# Designing a minibinder against a Streptomyces NUDIX domain protein

The site on this NUDIX domain-containing protein from Streptomyces posed a problem of mixed chemistry. An exposed strand offered backbone hydrogen bonds, the adjoining sheet presented hydrophobic side chains, and acidic and basic residues lined the rim. A 66-residue minibinder had to accommodate all of them at once.

Target sequence: MSRAVTSLLRRHRRQLRPDEPRWHPRATGSLALWQLDGDIALVLPTYNQRGWYLPGGALEQDEDPERALSRELLEETGLRRQPLRLLVIESVRADPARGKPAGENYIWQVEPPTRQEWDNIRLPPQELKDKRLVPPSDLGQFVRPALERRIRTALKAQATNTTLYLPPSH

Starting binder: EYYVLDPNNPDFFETVEEQLDDNRDGPDGDAVRRAFRRFARVLERRGGPEDREVARILLRIVAERQ

In silico complex, binder last:
Amino acid sequence: MSRAVTSLLRRHRRQLRPDEPRWHPRATGSLALWQLDGDIALVLPTYNQRGWYLPGGALEQDEDPERALSRELLEETGLRRQPLRLLVIESVRADPARGKPAGENYIWQVEPPTRQEWDNIRLPPQELKDKRLVPPSDLGQFVRPALERRIRTALKAQATNTTLYLPPSH
Amino acid sequence: EYYVLDPNNPDFFETVEEQLDDNRDGPDGDAVRRAFRRFARVLERRGGPEDREVARILLRIVAERQ
């Protein structure tokens, strides 16, 4: 993708209110608990230093979290998936020091890929540089504590066939 | 700490009201309201008459606390 096209897309995504980070839509994300043989699918963003994360991403303006999940999975992996069930709703506090408005995370149960589908995923290299299946016991080695908490809450919701709410914290 | 969102739990609406009230005037109020509005929409999509009634009540509770 040319530098000019990338700059144009970046400008359009940011023109609405780039200097008002407290309620910027990027604080709200839709994420997949996506498993194969019990291992959890993680992706590694090319330019982000947060480390390994769940597949998915931020909602666009006026977008439902369900549509955002399907759109991001298609963009990131090429696979068409619909969310099967909502596992976690998390309310996230604003972080003015980092320019992040208050928002939500939604974590969805998603139909697993086959081994062949997983192996054949071609990641968009401008956004993602790696993918990995991680056993739940190893999560703490790969993900930050906040994400580990979200994932473990989602696993509990899945195991108990419920939806769990994580209220705002510190 | 987390809460189970189960409309068949007798404490469900009390839990929702407490979370909305605790955050009403704070920086998190909009996020909490959106989360519960979203859960109501999930219930509507499941489509049972009990789910729709719970969703209607939940949306009213959220609207009263704006």

The binder's amino-terminal segment paired with the target's Thr163 and Tyr165, helix 1 reached Tyr165, and helix 2 lay across the sheet. Every swap was made in the binder, and residues numbered above 45 in this account belong to the target. All structures and changes in binding were computational predictions, not experimental observations.

## Helix 2 and the surface around Tyr165

In the first round, with methionine in place of Asn23 and leucine in place of Phe39, predicted binding went down sharply. Asn23 had only grazed the target's Pro168, whereas Phe39 had rested on Ile89 and Thr163. The variant could not be placed reliably. Losing the aromatic ring was a plausible cause, although the swaps were not separated.

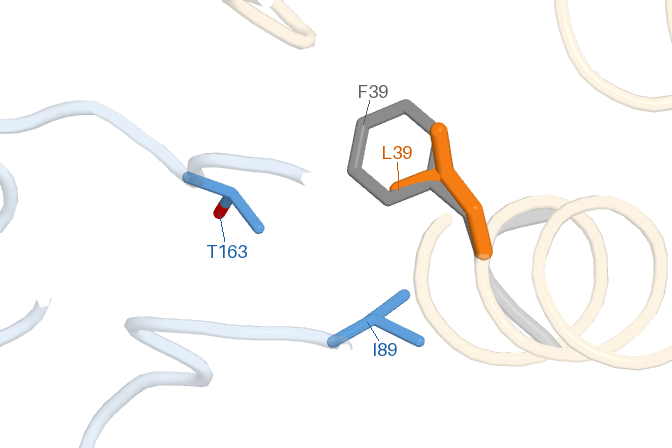
Leucine (orange) in place of Phe39 (gray), with the target's Ile89 and Thr163 in blue. The close-ups each come from a single predicted structure, whose polar contacts are dashed; the text counts only contacts that most of the models share.

Lysine in place of Arg45 gave a predicted improvement over the starting design. Both basic residues formed a salt bridge with the target's Glu66, so the contacts did not explain the gain. Lys45 was carried forward.

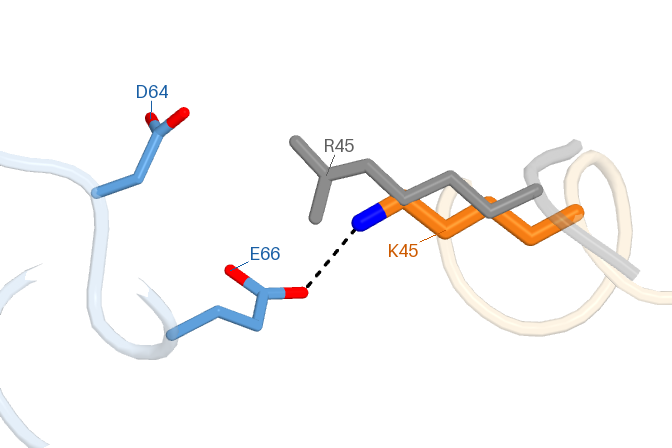
Lysine in place of Arg45, with the target's Asp64 and Glu66.

When glutamine in place of Phe36 and alanine in place of Val42 were introduced into the best design so far, modelled binding was greatly weakened. Phe36 had lain against the target's Tyr165 and Val42 against Leu86. No dependable arrangement of the complex emerged, perhaps because both swaps removed hydrophobic surface from helix 2.

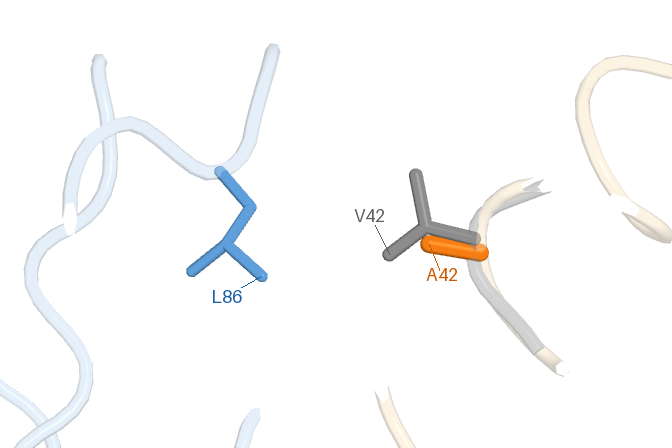
Alanine in place of Val42, overlaid on the earlier pose beside the target's Leu86.

With phenylalanine in place of Glu1 and lysine in place of Ala35, the interface was expected to become much weaker. Glu1 had merely brushed the target's Leu166 and Pro167, while Ala35 sat just within reach of Ile89, Ser91, Tyr106 and Tyr165. The variant's position was uncertain, but a long, charged lysine probably fitted poorly into that enclosed space.

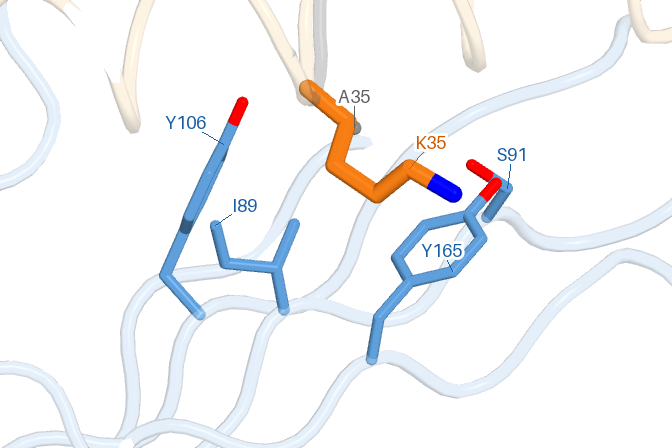
Lysine in place of Ala35, overlaid on the earlier pose among the target's Ile89, Ser91, Tyr106 and Tyr165.

With glutamate in place of both Gln19 and Phe39, computed binding fell steeply. These residues had contacted the target's Tyr165 and Thr163 respectively, and the variant found no convincing binding mode. Carboxylates are costly to remove from water, and neither contact offered a compensating charge. Lys45 remained the only retained swap.

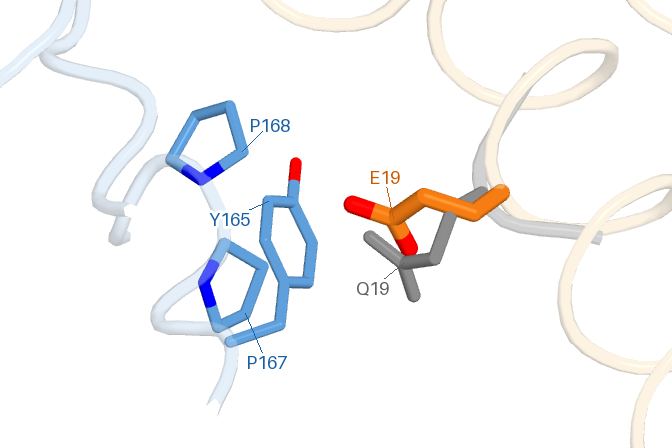
Glutamate in place of Gln19, overlaid on the earlier pose near the target's Tyr165, Pro167 and Pro168.

## The Pro168 edge and the sheet face

In the sixth round, with histidine in place of Asn23 and glutamate in place of Asp28, predicted binding went up. His23 settled against the target's Pro168, which asparagine had scarcely reached. Glu28 lost aspartate's salt bridge with Arg93 but still lay against Arg93 and Pro168, kept the hydrogen bond to the Ala94 backbone, and extended to Ala102. Broader packing may have outweighed the lost charge pair. Both swaps were kept.

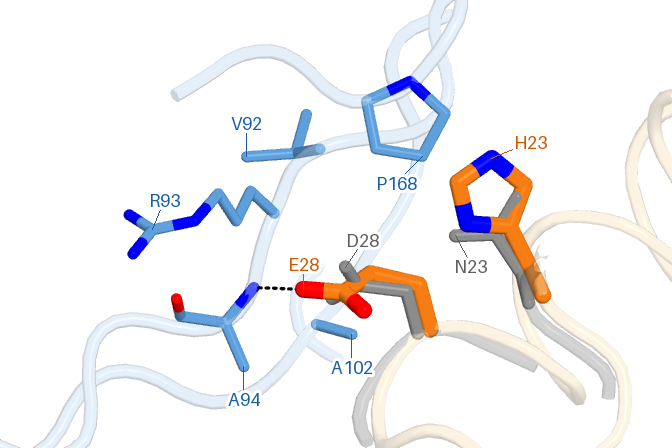
Histidine in place of Asn23 and glutamate in place of Asp28, with the target's Val92, Arg93, Ala94, Ala102 and Pro168.

Serine in place of Val42 brought a predicted decline from the best design so far. Serine still touched the target's Leu86, but the binder shifted, Ala31 lost contact with Ala102, and Tyr3 gained contact with Tyr165. This single swap suggested that a small hydroxyl side chain suited Leu86 less well than a branched hydrocarbon.

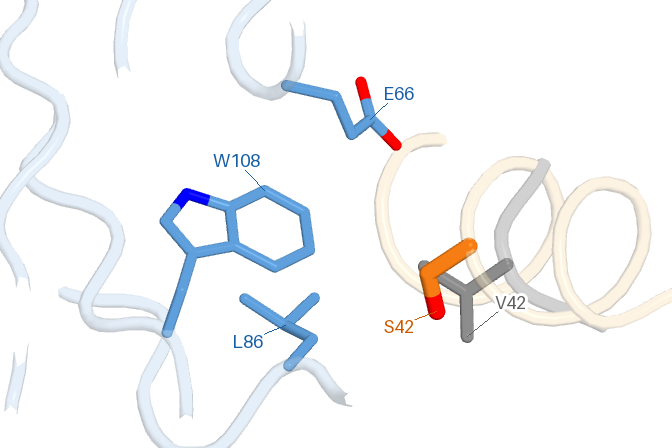
Serine in place of Val42, with the target's Glu66, Leu86 and Trp108.

When serine was introduced in place of both Ala31 and Ala35, modelled binding improved. Ser31 preserved alanine's contacts with the target's Ala102 and Gly103, and added hydrogen bonds to the Gly103 backbone and to Glu104. Ser35 turned a marginal contact into a hydrogen bond with Ser91. The hydroxyls apparently found polar partners without requiring much room, and both were carried forward.

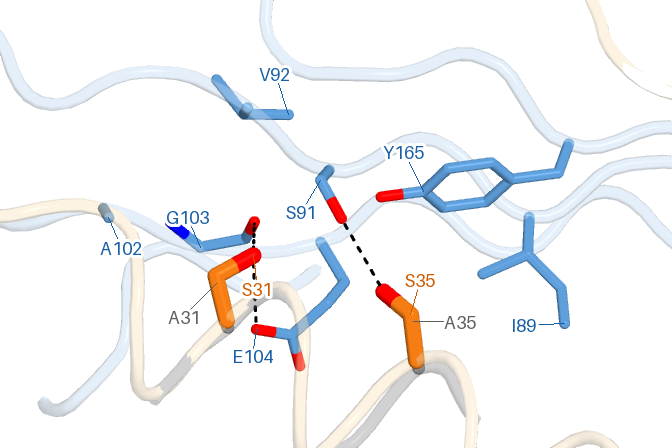
Serines in place of Ala31 and Ala35, with target residues including Ser91, Ala102, Gly103 and Glu104.

## The paired strand and the flanks of helix 2

With lysine in place of Tyr2 and arginine in place of Phe36, the interface was expected to become far weaker. Tyr2 had hydrogen-bonded to the target's Lys156 and lain against it and Leu164, while Phe36 had covered Tyr165. The complex could not be modelled with confidence. Repulsion from Lys156 and the loss of aromatic packing were both possible causes.

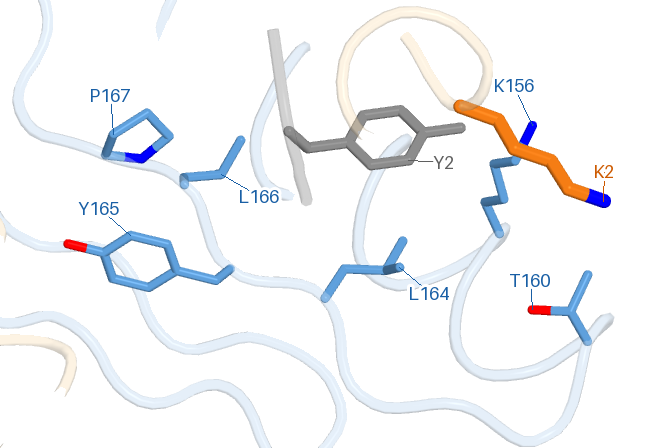
Lysine in place of Tyr2, overlaid on the earlier pose with target residues including Lys156 and Leu164.

With leucine in place of Tyr2 and methionine in place of Leu5, computed binding fell. Leu2 retained the target's Leu164 but gave up Lys156 without finding another partner. Met5 reproduced leucine's backbone hydrogen bond with Thr163 and its packing against Thr163 and Tyr165. The visible change was at position 2, though the more flexible methionine may also have contributed.

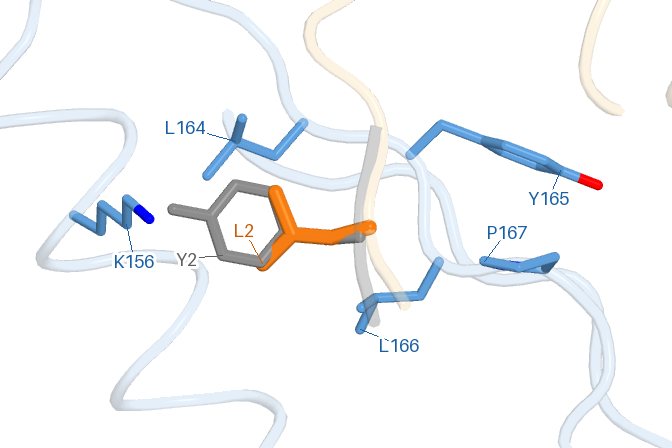
Leucine in place of Tyr2, with target residues including Lys156, Leu164 and Leu166.

In the eleventh round, with tyrosine in place of Glu28 and histidine in place of Arg38, predicted binding stayed about the same. Tyr28 remained against the target's Arg93 and Pro168 and hydrogen-bonded to Arg93, but lost Ala94 and Ala102. His38 still met Pro65 and Tyr106, replacing arginine's salt bridge to Glu66 with a hydrogen bond. The binder shifted, and Ser31 gained a hydrogen bond to Ser91. Gains and losses may have cancelled, and neither swap was kept.

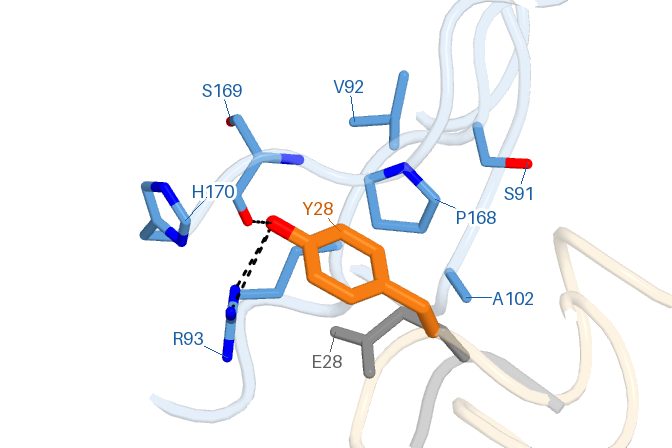
Tyrosine in place of Glu28, with target residues including Arg93, Ala102 and Pro168.

Histidine in place of Val4, together with valine in place of Gln19, produced a large predicted decline. His4 kept valine's contact with the target's Leu164 but lost Thr162, and the shorter Val19 hardly reached Tyr165, on which glutamine had rested. Both swaps thus appeared to loosen the hold on this strand.

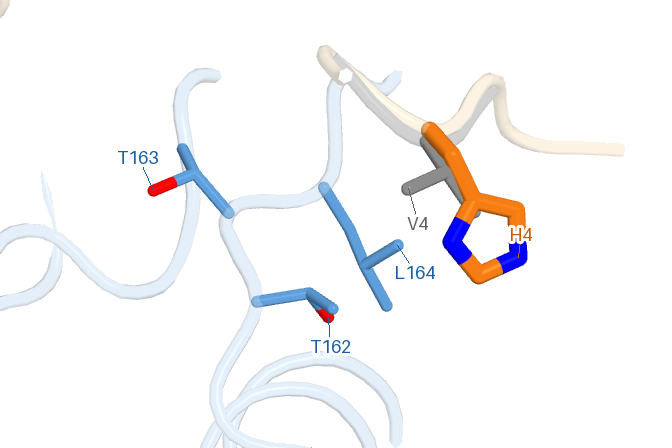
Histidine in place of Val4, with the old binder overlaid on the new pose beside the target's Thr162, Thr163 and Leu164.

When isoleucine in place of Tyr2 and valine in place of Arg38 were introduced, modelled binding improved. Like leucine earlier, Ile2 gave up the target's Lys156 and kept Leu164, but it also reached Leu166. Val38 stayed against Pro65 and Tyr106 without the Glu66 salt bridge. Elsewhere, Val42 gained contact with Trp108 and Ser35 lost its hydrogen bond to Ser91. Better hydrophobic fit seemed to outweigh the polar losses, although neither swap could be credited alone. Both entered the best design so far.

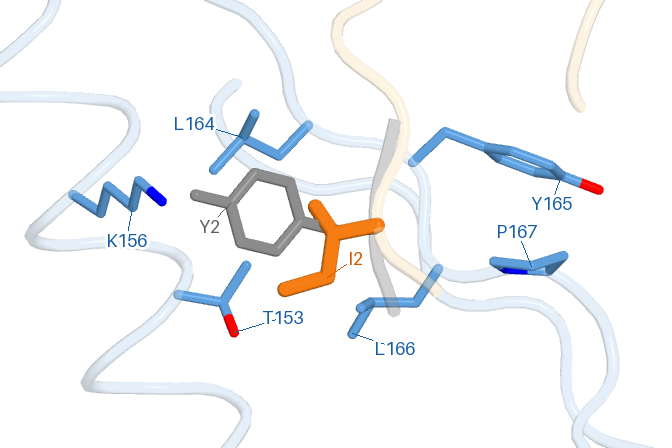
Isoleucine in place of Tyr2, with target residues including Lys156, Leu164 and Leu166.

With alanine in place of both Ser31 and Val38, the interface was expected to be neither stronger nor weaker. Ala31 lost the hydrogen bonds but lay against the target's Ala102, Gly103 and Glu104, while Ala38 kept Tyr106 and lost Pro65. Arg41 also lost a salt bridge with Asp64. In possible compensation, Ser35 regained its bond to Ser91 and Phe39 reached Ile89. The swaps were not retained.

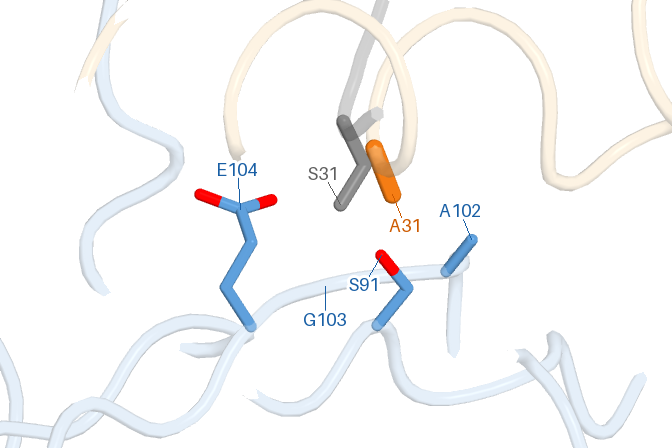
Alanine in place of Ser31, with the target's Ser91, Ala102, Gly103 and Glu104.

## The periphery and the neighbours of Tyr165

With asparagine in place of Asp11 and glutamate in place of Asp30, computed binding stayed level. Neither position made a consistent contact with the target before or after, which probably explained the indifference. Both aspartates remained.

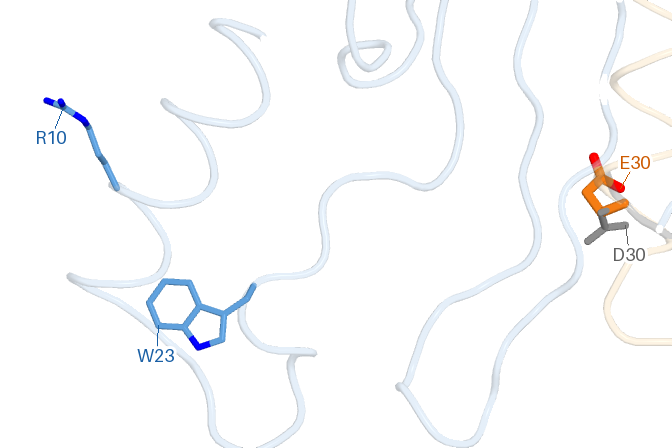
Glutamate in place of Asp30, with the target's Arg10 and Trp23.

In the sixteenth round, with asparagine in place of Gln19 and lysine in place of Arg41, predicted binding held steady. The shorter amide still rested on the target's Tyr165, and lysine preserved the salt bridge with Asp64. Each swap conserved its chemistry and its partner, and neither was adopted.

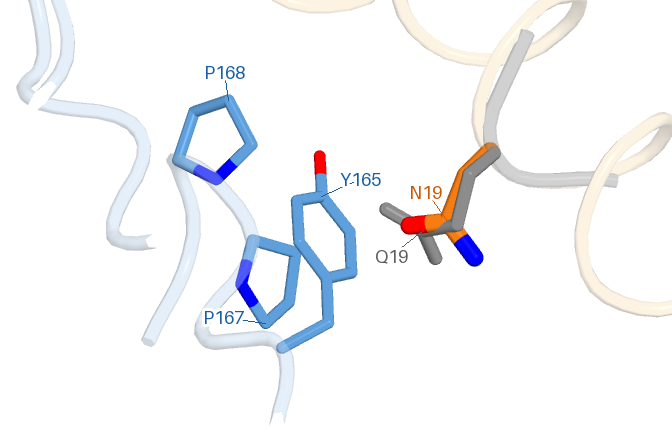
Asparagine in place of Gln19, with the target's Tyr165, Pro167 and Pro168.

Phenylalanine in place of Leu5, together with tryptophan in place of Phe36, caused a large predicted decline from the best design so far. Phe5 kept the backbone hydrogen bond to the target's Thr163 but no longer packed against that residue. Both new rings contacted Tyr165, as their predecessors had, and Gln19 gained a hydrogen bond to it. Crowding around Tyr165 was conceivable, but these modest contact changes did not account for so large a loss.

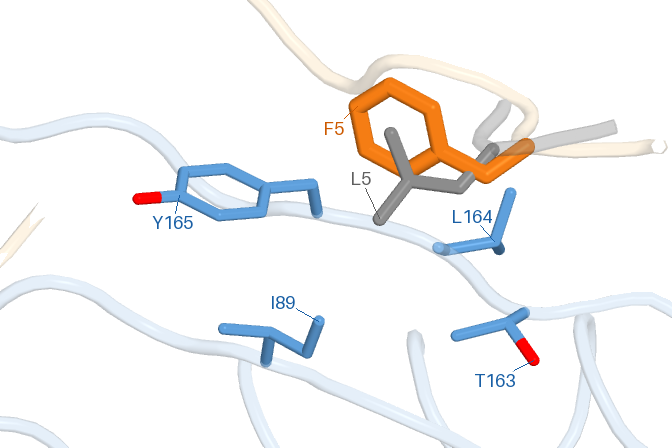
Phenylalanine in place of Leu5, with the target's Ile89, Thr163, Leu164 and Tyr165.

When alanine in place of Ser35 and arginine in place of Lys45 were introduced, modelled binding was essentially unchanged. Position 35 made only glancing contacts with the target either way. Arg45 scarcely reached Glu66, with which lysine had formed a salt bridge, while the binder shifted and Arg41 came to lie against Asp64. Lysine's earlier advantage may therefore have depended on context. Neither swap was kept.

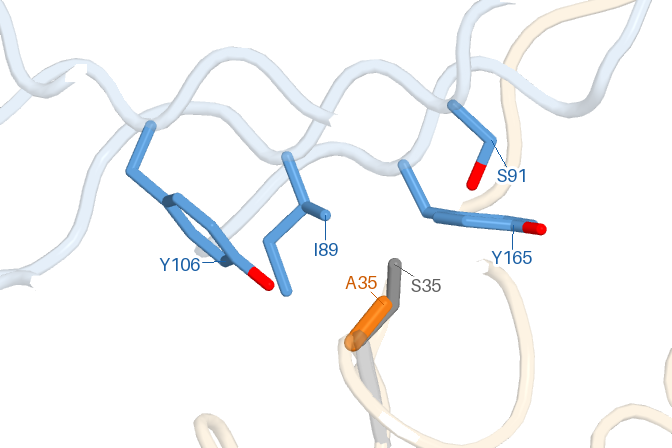
Alanine in place of Ser35, with the old binder overlaid on the new pose among the target's Ile89, Ser91, Tyr106 and Tyr165.

## The assembled interface

The best design overall came from the thirteenth round and carried Ile2, His23, Glu28, Ser31, Ser35, Val38 and Lys45. Its interface was confidently modelled, and its predicted binding was far better than at the start.

Final binder: EIYVLDPNNPDFFETVEEQLDDHRDGPEGDSVRRSFRVFARVLEKRGGPEDREVARILLRIVAERQ

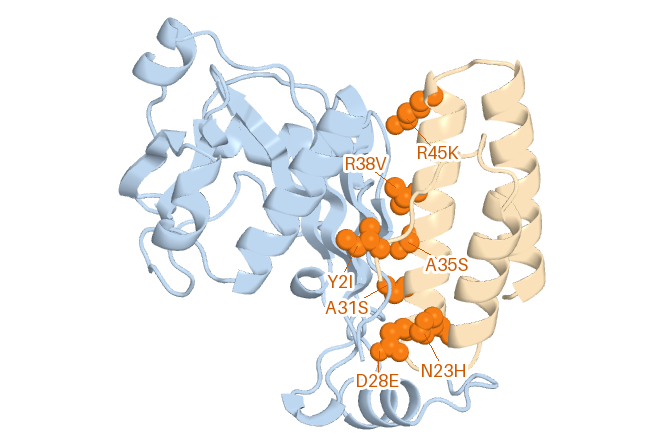
The final complex, with the target pale blue, the binder pale orange and the changed side chains as orange spheres.

The predictions favored a binder that paired its backbone at positions 3 and 5 with the target's Tyr165 and Thr163, and covered that strand with well-fitted side chains: Ile2 on Leu164 and Leu166, Val4 on Thr162 and Leu164, Phe39 on Thr163, and Leu5, Phe36 and a neutral amide at 19 around Tyr165. Val42 supplied hydrophobic cover for Leu86 and Trp108, and His23 and Glu28 supplied packing at Pro168.

Small residues suited positions 31 and 35, where serine could add hydrogen bonds, although alanine was tolerated. Position 38 needed no charge, and valine served against Pro65 and Tyr106. Basic residues at 41 and 45 complemented Asp64 and Glu66.

The predictions disfavored serine at 42 and, on the less certain evidence of paired swaps, any tested replacement of Phe36 or Phe39, histidine at 4, phenylalanine at 5, valine or glutamate at 19, and lysine at 2 or 35.